# Engineering an antibody Fv against ribosomal protein uL11

A tyrosine stands out on one helix of the large ribosomal subunit protein uL11B/uL11C from Bacillus cereus, offering a broad aromatic surface beside charged glutamates. The starting antibody Fv covered this tyrosine with its heavy chain and reached another helix with its light chain.

Target sequence: MAKKVLKVVKIQLPAGKANPAPPVGTVLGPTGVNIMMVCKEYNALTQGQAGMIIPAEITIYEDRSFSMKIKTAPVAELLKREAGISKGSGEPNKSKIGSITEEKLREIAEYKFPDMNAASVEAAMRTIEGTARSMGITVQK

Starting Fv: VH: EVQLVQSGAEVKKPGSSVKVSCKASGYRFTLLTLHWVRQAPGQGLEWIGEIFSLLDLTKYNQKFKDRATLTVDKSTSTAYMELSSLRSEDTAVYYCARQLSPTDPDGFPVWGQGTLVTVSS VL: DIQMTQSPSSVSASVGDRVTITCKASQSISNYLAWYQQKPGKSPKLLIYKGNNLQSGVPSRFSDSGSGTDFTLTISSLQPEDFATYFCQQLFEFPFTFGGGTKVEIK

Co-folded model of the target and the binder:
């Protein structure tokens, strides 16, 4: 018999660095879930991705148990890593701070596709290219 | 479906290195997280490490951190595990394996056939 | 490292028997456990992952129960093809450690 879902909570934290302080405690406190166990599970599951902000979906059940799904890293994080930069441009229209190839753009799009609301990988690529331009990252064709 | 085909058996002397290959087919290689696991004769399984091909992210069992190197060659869809400073206790079958999800370590549904590495004087 | 203690190390059983294998983690691993079957000279085969998720092609006579630290693999009615060695693996925290194995032998 499937457990009844009480709530689905989305969080986005630095990999390996969840703790019960705000914002985690604020979001999860009203649900009655064991916040320390959520943080421990998040940290264990994201430990291989240090240096990135990793989204998770937490399903909380009526018996106050939970399940967790780690999502793919945000597009901005992937773009920064692949372009070899630590942060985006403060002035993207005035300076270009890195580049990625169209092949790499497609690889990122394929990786992100299950987590994106896009009709095709090509549509996902266009969305990701827009994000890259806003960060000052050029796409080389 | 996904297949992982490993290089052939090797006989090595103590102090040398071995490099085992694992060629992936039937799946987009850049979306794979590949794991390396070994099994000494008559013994259990031991996790060596993982590599996520897209980002070249590696994680190692601390036991092997100074001797193991995991790499990928995206152009040939091939992963490599190199183990240096070999000892007789490194004699084992070395497996590559694919995890079920690129983001969740849900288990390893696909394994290579294994590569026997024998280290003897 | 999380230690995975698997018991028994072997069991002798007949076709049709109910077989249970236990796996105990040295600390909570939530439900991040996988079970594998391995026959001599072959690679491990995934049976169950992340709680009670049966891998495609695995018969329903295989089931998992437990969470946290104590897990049990059950074969409800042993078949001739089930004589093999079984391993658990935790996938909660690096290094992803395995149990020592349980050999299921024909009586």
């Amino acid at each position: 018999m499937a457990k009844k879902v009480l709530k689905v909570v989305k969080i986005q934290l630095p990999a390996g660095k969840a703790n019960p302080a705000p914002p985690v405690g604020t979001v999860l406190g009203p649900t009655g879930v064991n916040i320390m166990m959520v943080c421990k599970e998040y940290n264990a599951l994201t430990q291989g991705q240090a240096g990135m902000i990793i989204p998770a979906e937490i399903t909380i059940y009526e018996d106050r148990s939970f399940s967790m799904k780690i999502k793919t890293a945000p597009v901005a994080e992937l773009l920064k890593r692949e372009a070899g930069i630590s942060k985006g441009s403060g002035e993207p229209n005035k300076s270009k701070i890195g580049s990625i190839t169209e092949e790499k753009l497609r690889e990122i799009a394929e990786y992100k596709f299950p987590d994106m609301n896009a009709a095709s990988v090509e549509a996902a690529m266009r969305t990701i290219e827009g994000t890259a331009r806003s960060m000052g990252i050029t796409v080389q064709k | 479906e996904v297949q992982l085909v490993q290089s052939g058996a090797e006989v090595k002397k103590p102090g040398s290195s071995v490099k085992v290959s694992c060629k992936a087919s039937g799946y987009r290689f850049t979306l794979l997280t590949l794991h390396w696991v070994r099994q000494a004769p008559g013994q259990g399984l031991e996790w060596i490490g993982e590599i996520f091909s897209l980002l070249d992210l590696t994680k190692y069992n601390q036991k092997f951190k100074d001797r193991a190197t995991l790499t990928v060659d995206k152009s040939t869809s091939t992963a490599y595990m190199e183990l240096s400073s070999l000892r007789s206790e490194d004699t084992a079958v070395y497996y590559c394996a694919r995890q079920l999800s690129p983001t969740d370590p849900d288990g390893f549904p696909v394994w290579g056939q294994g590569t026997l590495v024998t280290v003897s004087s | 490292d999380i230690q995975m203690t698997q018991s028994p190390s072997s069991v002798s059983a007949s076709v049709g028997d109910r077989v249970t294998i236990t796996c105990k983690a040295s600390q909570s691993i939530s439900n991040y456990l996988a079970w594998y079957q391995q026959k001599p000279g072959k690679s491990p085969k995934l049976l169950i992952y992340k709680g009670n998720n049966l891998q495609s092609g695995v018969p329903s006579r295989f089931s998992d129960s437990g969470s946290g630290t104590d897990f049990t693999l059950t074969i409800s009615s042993l078949q001739p093809e089930d004589f093999a060695t079984y391993f658990c693996q935790q996938l909660f925290e690096f290094p992803f450690t395995f149990g020592g194995g349980t050999k299921v032998e024909i009586k």

Every structure and binding effect described here was predicted by computation rather than measured. Each candidate carried one mutation of the best design so far, called the parent. Residues are numbered sequentially along each chain, not by an antibody convention.

## 1. Light-chain Y32F

The predicted affinity of the Y32F candidate, set against the starting design, came out far ahead. In CDR-L1, Tyr32 had hydrogen-bonded to target Glu41 and packed against Glu41 and Leu45. Phenylalanine gave up the bond, kept the packing and added target Ala44. Among shifts elsewhere, heavy-chain Lys74 formed a salt bridge with target Glu107. The alanine and leucine patch apparently suited a wholly nonpolar side chain better than one bearing a hydroxyl. This candidate became the parent.

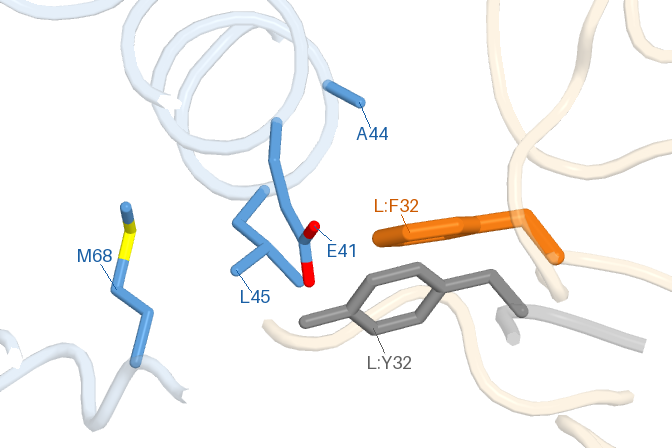
Light-chain Y32F beside target Glu41, Ala44 and Leu45, with the old side chain gray, the new one orange and target residues blue. These views use one predicted model apiece and draw its polar contacts as dashes; the text goes by what most predictions agree on, which may be fewer bonds.

## 2. Heavy-chain R28Y

With R28Y, modelled binding deteriorated sharply versus the parent. Arg28, in CDR-H1, had rested against target Glu110 and formed a salt bridge with it. Neutral tyrosine cannot pair charges in this way, which may explain why no reliable binding arrangement emerged. The parent was retained.

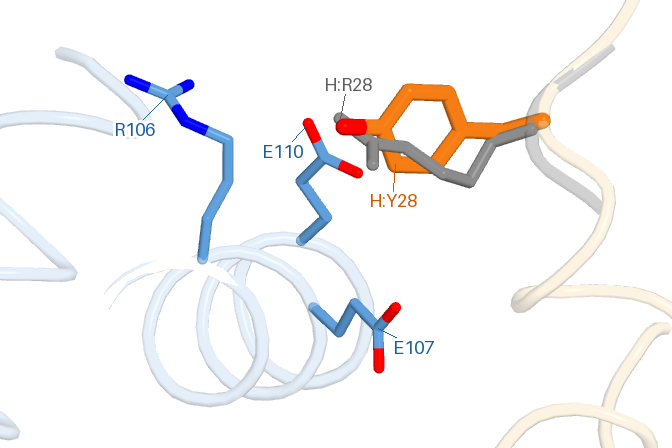
Heavy-chain R28Y, laid onto the parent's pose, near target Arg106, Glu107 and Glu110.

## 3. Heavy-chain L54I

Predicted affinity for L54I was severely compromised. Leu54, in CDR-H2, had packed against target Glu107 and Tyr111. Isoleucine kept both, reached target Leu78 and Ile108, and added a backbone hydrogen bond to Glu107. However, heavy-chain Thr30, Leu55 and Leu57 all lost packing. The β-branched side chain may have displaced its neighbours, although the mixed gains and losses did not clearly explain so large a drop. Leucine stayed.

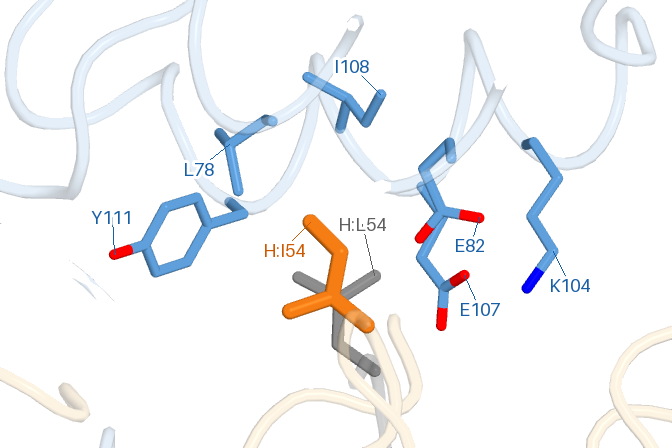
Heavy-chain L54I among target Leu78, Glu107, Ile108 and Tyr111.

## 4. Heavy-chain R28T

The R28T candidate lost much of its predicted affinity and was discarded. It could not be placed on the target with confidence. Threonine is short and uncharged, so, like tyrosine, it could not replace the salt bridge to target Glu110. That such different side chains fared alike suggested that arginine's charge and reach mattered.

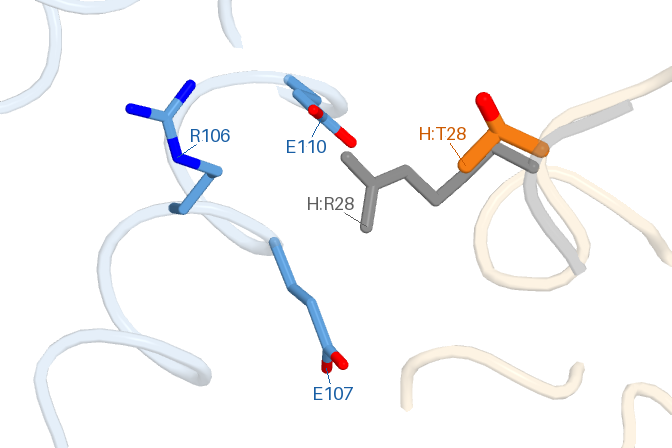
Heavy-chain R28T near target Arg106, Glu107 and Glu110.

## 5. Light-chain F92W

Predicted affinity for F92W went down steeply. In the parent, Phe92 of CDR-L3 lay against target Lys40 and Ala44 and made a backbone hydrogen bond to target Gln47. The candidate yielded no dependable complex, perhaps because the larger indole did not fit against this helix. It was set aside.

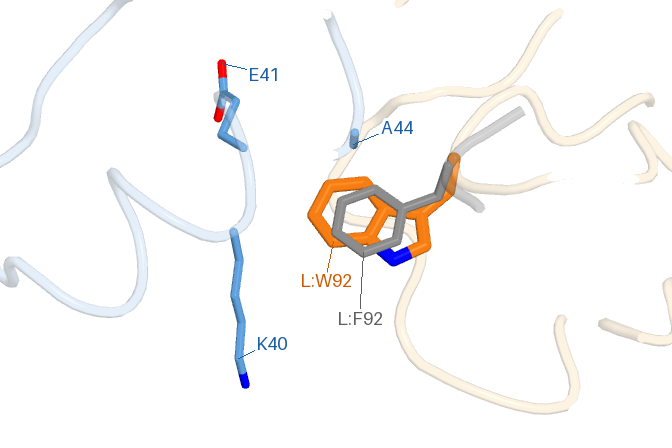
Light-chain F92W beside target Lys40, Glu41 and Ala44.

## 6. Light-chain F92Y

The computed affinity of F92Y came out far behind that of the parent. Tyrosine added only a hydroxyl to the ring that had touched target Lys40 and Ala44, yet the binding geometry became uncertain. Both replacements at this position added bulk and a polar group, suggesting a close, nonpolar fit. Phenylalanine remained.

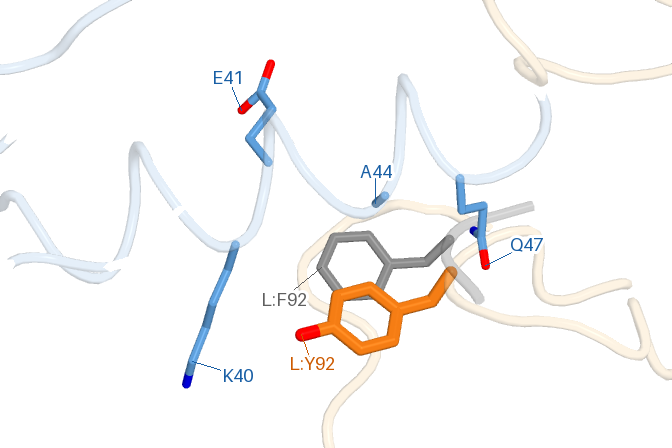
Light-chain F92Y with target Lys40, Glu41, Ala44 and Gln47.

## 7. Light-chain E93S

With E93S, predicted binding deteriorated greatly. Glu93, in CDR-L3, had only grazed target Gln47, but the serine candidate had no trustworthy placement. So slight a contact did not explain the loss; the glutamate may have influenced loop shape or charge balance. The mutation was dropped.

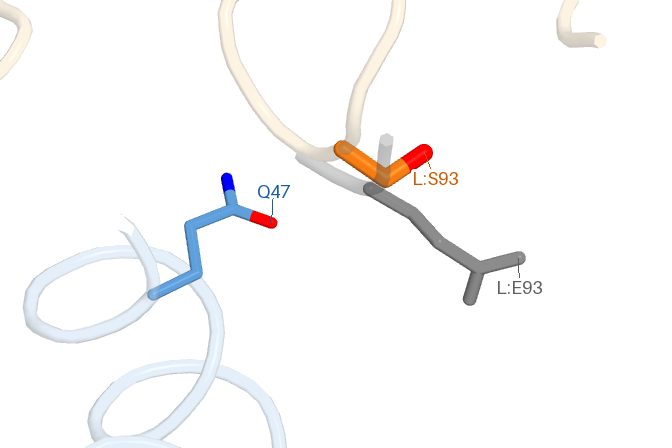
Light-chain E93S near target Gln47.

## 8. Light-chain F94L

Expected affinity for F94L was heavily compromised. Phe94, also in CDR-L3, had covered target Gln47 and Gly48, where a helix gives way to a loop. With leucine, no convincing complex emerged. Glycine leaves the backbone exposed, and a flat ring plausibly lay on it better than a branched chain could. The parent stood.

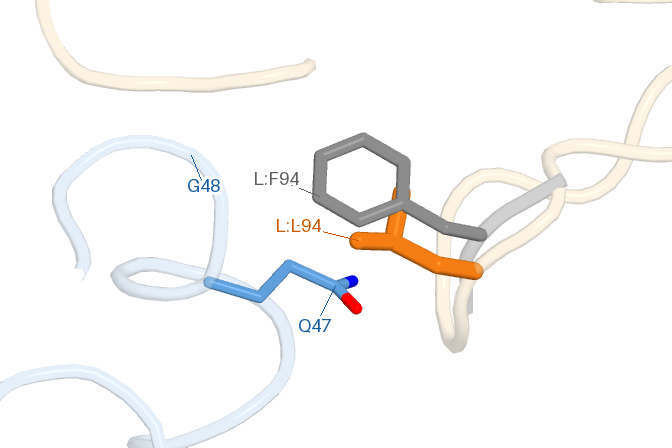
Light-chain F94L beside target Gln47 and Gly48.

## 9. Heavy-chain D104H

The D104H candidate gained predicted affinity. Asp104, in CDR-H3, had scarcely reached target Leu45 and Ile70, whereas histidine packed against Leu45. A largely neutral ring probably suited these hydrophobic neighbours better than a carboxylate, which is costly to strip of water. Elsewhere, heavy-chain Thr30 gained a hydrogen bond to target Glu107 and heavy-chain Thr103 a backbone hydrogen bond to target Gln49, while CDR-H2 lost some packing. The mutation was carried forward.

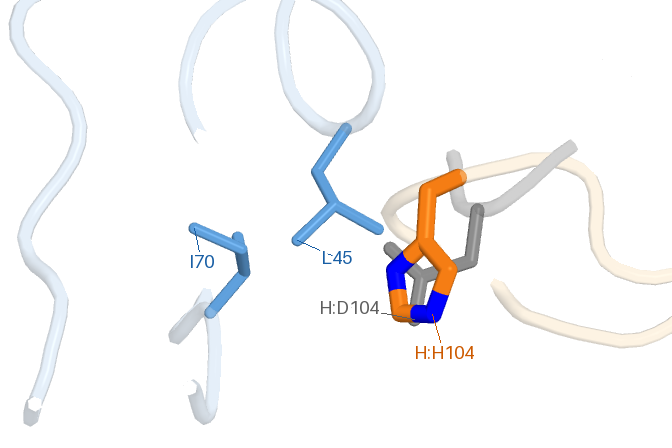
Heavy-chain D104H beside target Leu45 and Ile70.

## 10. Heavy-chain P102R

Predicted affinity for P102R went up. Pro102, in CDR-H3, had packed against target Tyr111. Arginine preserved that contact, extended to target Pro114 and hydrogen-bonded to the Tyr111 backbone. Carbonyls near the end of a helix often lack partners, so a long hydrogen-bond donor was probably well suited here. This candidate became the parent.

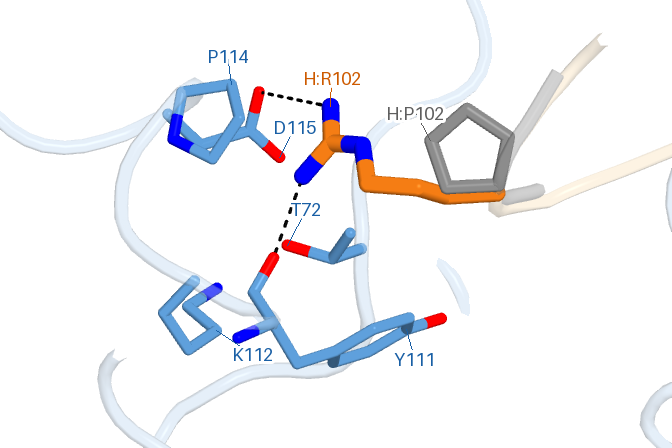
Heavy-chain P102R with target Tyr111, Lys112, Pro114 and Asp115.

## 11. Heavy-chain T103W

The modelled affinity of T103W, set against the parent, came out far behind. Thr103, in CDR-H3, had sat against target Ile70 and Thr72. Tryptophan kept the backbone bond to target Gln49 but traded Ile70 for Tyr111. Heavy-chain Arg102 lost its hydrogen bond to that tyrosine, and heavy-chain Phe52 lost contact with Gln49. The bulky indole seemed to have crowded the loop, and threonine was kept.

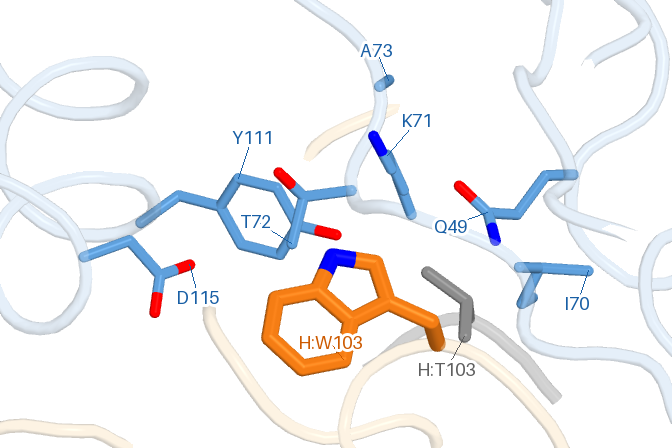
Heavy-chain T103W among target Gln49, Ile70, Thr72 and Tyr111.

## 12. Light-chain F96Y

With F96Y, predicted binding held about steady. Phe96, in CDR-L3, had only brushed target Gln47, and tyrosine formed a hydrogen bond with it. The new bond may merely have repaid the cost of taking the polar groups out of water. The mutation was not adopted.

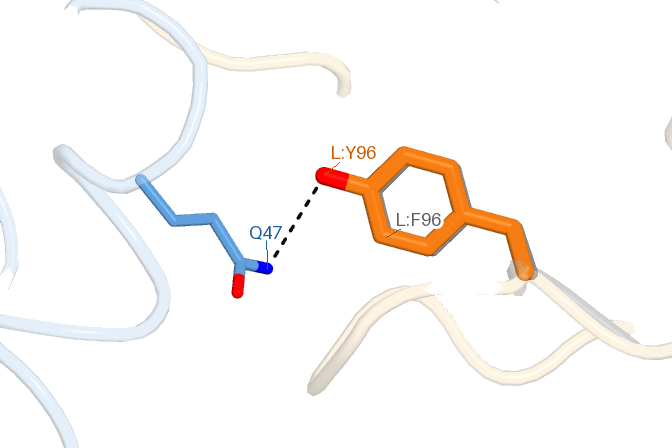
Light-chain F96Y beside target Gln47.

## 13. Heavy-chain T103R

Computed affinity for T103R was compromised. Arginine kept threonine's contacts with target Gln49 and Ile70, bonded to the Ile70 backbone and formed a salt bridge with target Asp115. Its packing moved from target Thr72 to Lys71, and heavy-chain Phe52 again parted from Gln49. As with tryptophan, a large residue here apparently cost more in overall fit than it earned locally. The parent was unchanged.

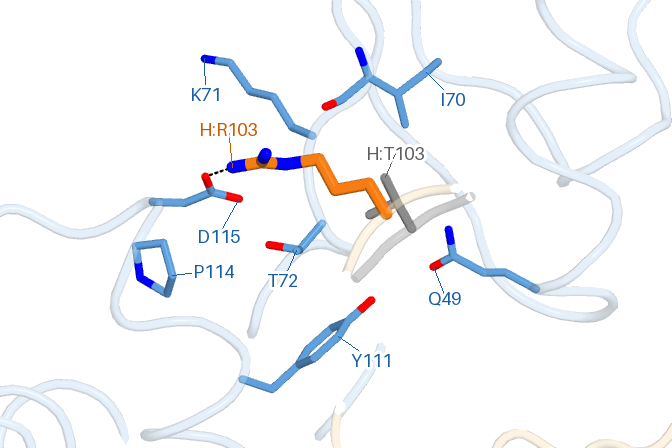
Heavy-chain T103R among target Gln49, Ile70, Lys71 and Asp115.

## 14. Heavy-chain F52I

The F52I candidate lost predicted affinity. Phe52, in CDR-H2, had spanned target Gln49 and Tyr111, whereas isoleucine only skimmed target Gly48 and Gln49. Heavy-chain Thr30 also lost its hydrogen bond to target Glu107, and new contacts by light-chain Phe94 did not compensate. The ring's reach appeared to matter, and phenylalanine stayed.

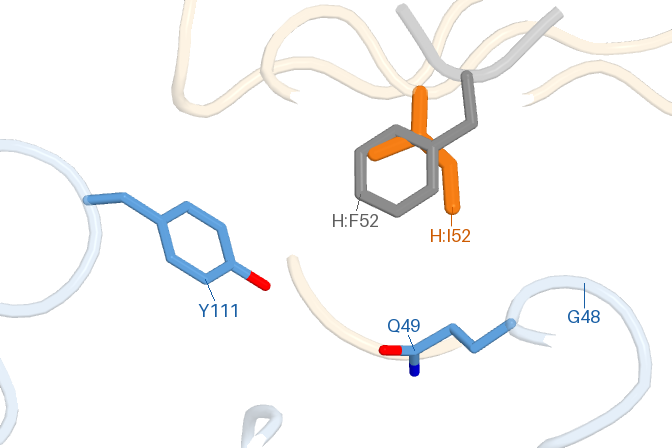
Heavy-chain F52I with target Gly48, Gln49 and Tyr111.

## 15. Light-chain N52D

Predicted affinity for N52D stayed about the same. Neither asparagine nor aspartate at this CDR-L2 position made a lasting contact with the target, so the added charge presumably lay too far away to matter. The mutation was not carried forward.

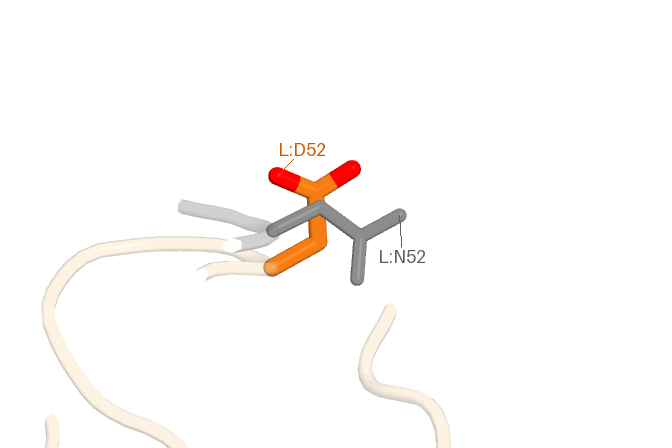
Light-chain N52D, with no target residue close enough to be drawn.

## 16. Light-chain F32I

The predicted affinity of F32I came out roughly even with that of the parent. Phe32, in CDR-L1, had touched target Glu41, Ala44 and Leu45, of which isoleucine kept only Leu45. A new salt bridge between light-chain Lys50 and target Glu41, with added contacts by heavy-chain Thr103, may have offset the loss. Nonpolar character thus seemed more important here than aromaticity. The parent was retained.

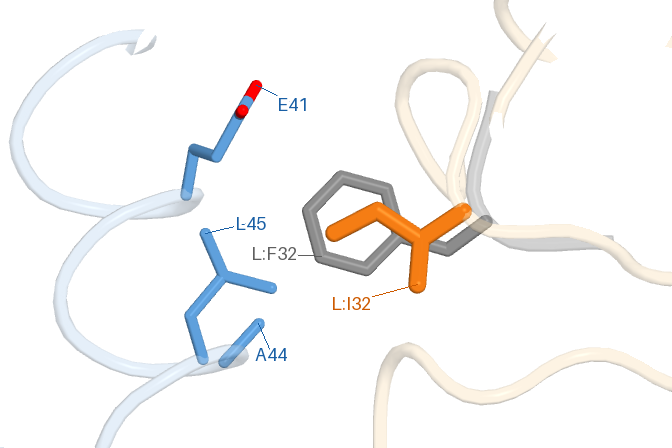
Light-chain F32I beside target Glu41, Ala44 and Leu45.

## The final design and what the target favors

The best design was candidate 10, which combined light-chain Y32F with heavy-chain D104H and P102R. Its predicted binding was far better than that of the starting Fv, and its interface was modelled with confidence.

Final Fv: VH: EVQLVQSGAEVKKPGSSVKVSCKASGYRFTLLTLHWVRQAPGQGLEWIGEIFSLLDLTKYNQKFKDRATLTVDKSTSTAYMELSSLRSEDTAVYYCARQLSRTHPDGFPVWGQGTLVTVSS VL: DIQMTQSPSSVSASVGDRVTITCKASQSISNFLAWYQQKPGKSPKLLIYKGNNLQSGVPSRFSDSGSGTDFTLTISSLQPEDFATYFCQQLFEFPFTFGGGTKVEIK

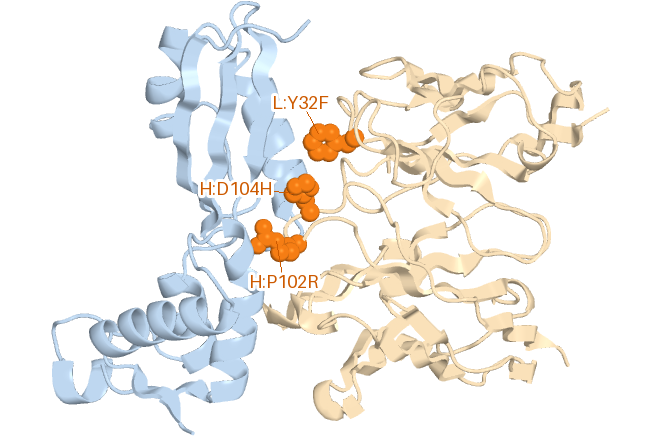
The whole final complex, with the target pale blue, the binder pale orange and the side chains that differ from the start as orange spheres.

Around target Tyr111, the predictions favored arginine at heavy-chain position 28 to pair with target Glu110, and another at heavy-chain position 102 to reach the Tyr111 backbone. Against the tyrosine itself, they preferred heavy-chain Phe52 and Leu54 to isoleucine at either position. Near target Ile70, they favored compact heavy-chain Thr103, followed by histidine rather than aspartate at position 104.

Along the target stretch from Lys40 to Gly48, the predictions favored nonpolar light-chain residues: phenylalanine or isoleucine at position 32, and phenylalanine at 92 and 94. They also favored keeping light-chain Glu93, for reasons its contacts did not reveal.

The changes to avoid, by these predictions, were removing the charge of heavy-chain Arg28, placing a large residue at heavy-chain position 103, and putting a hydroxyl on the ring at light-chain position 32 or 92. An added hydrogen bond or salt bridge did not by itself ensure better predicted binding, particularly when neighbouring contacts were lost along the way.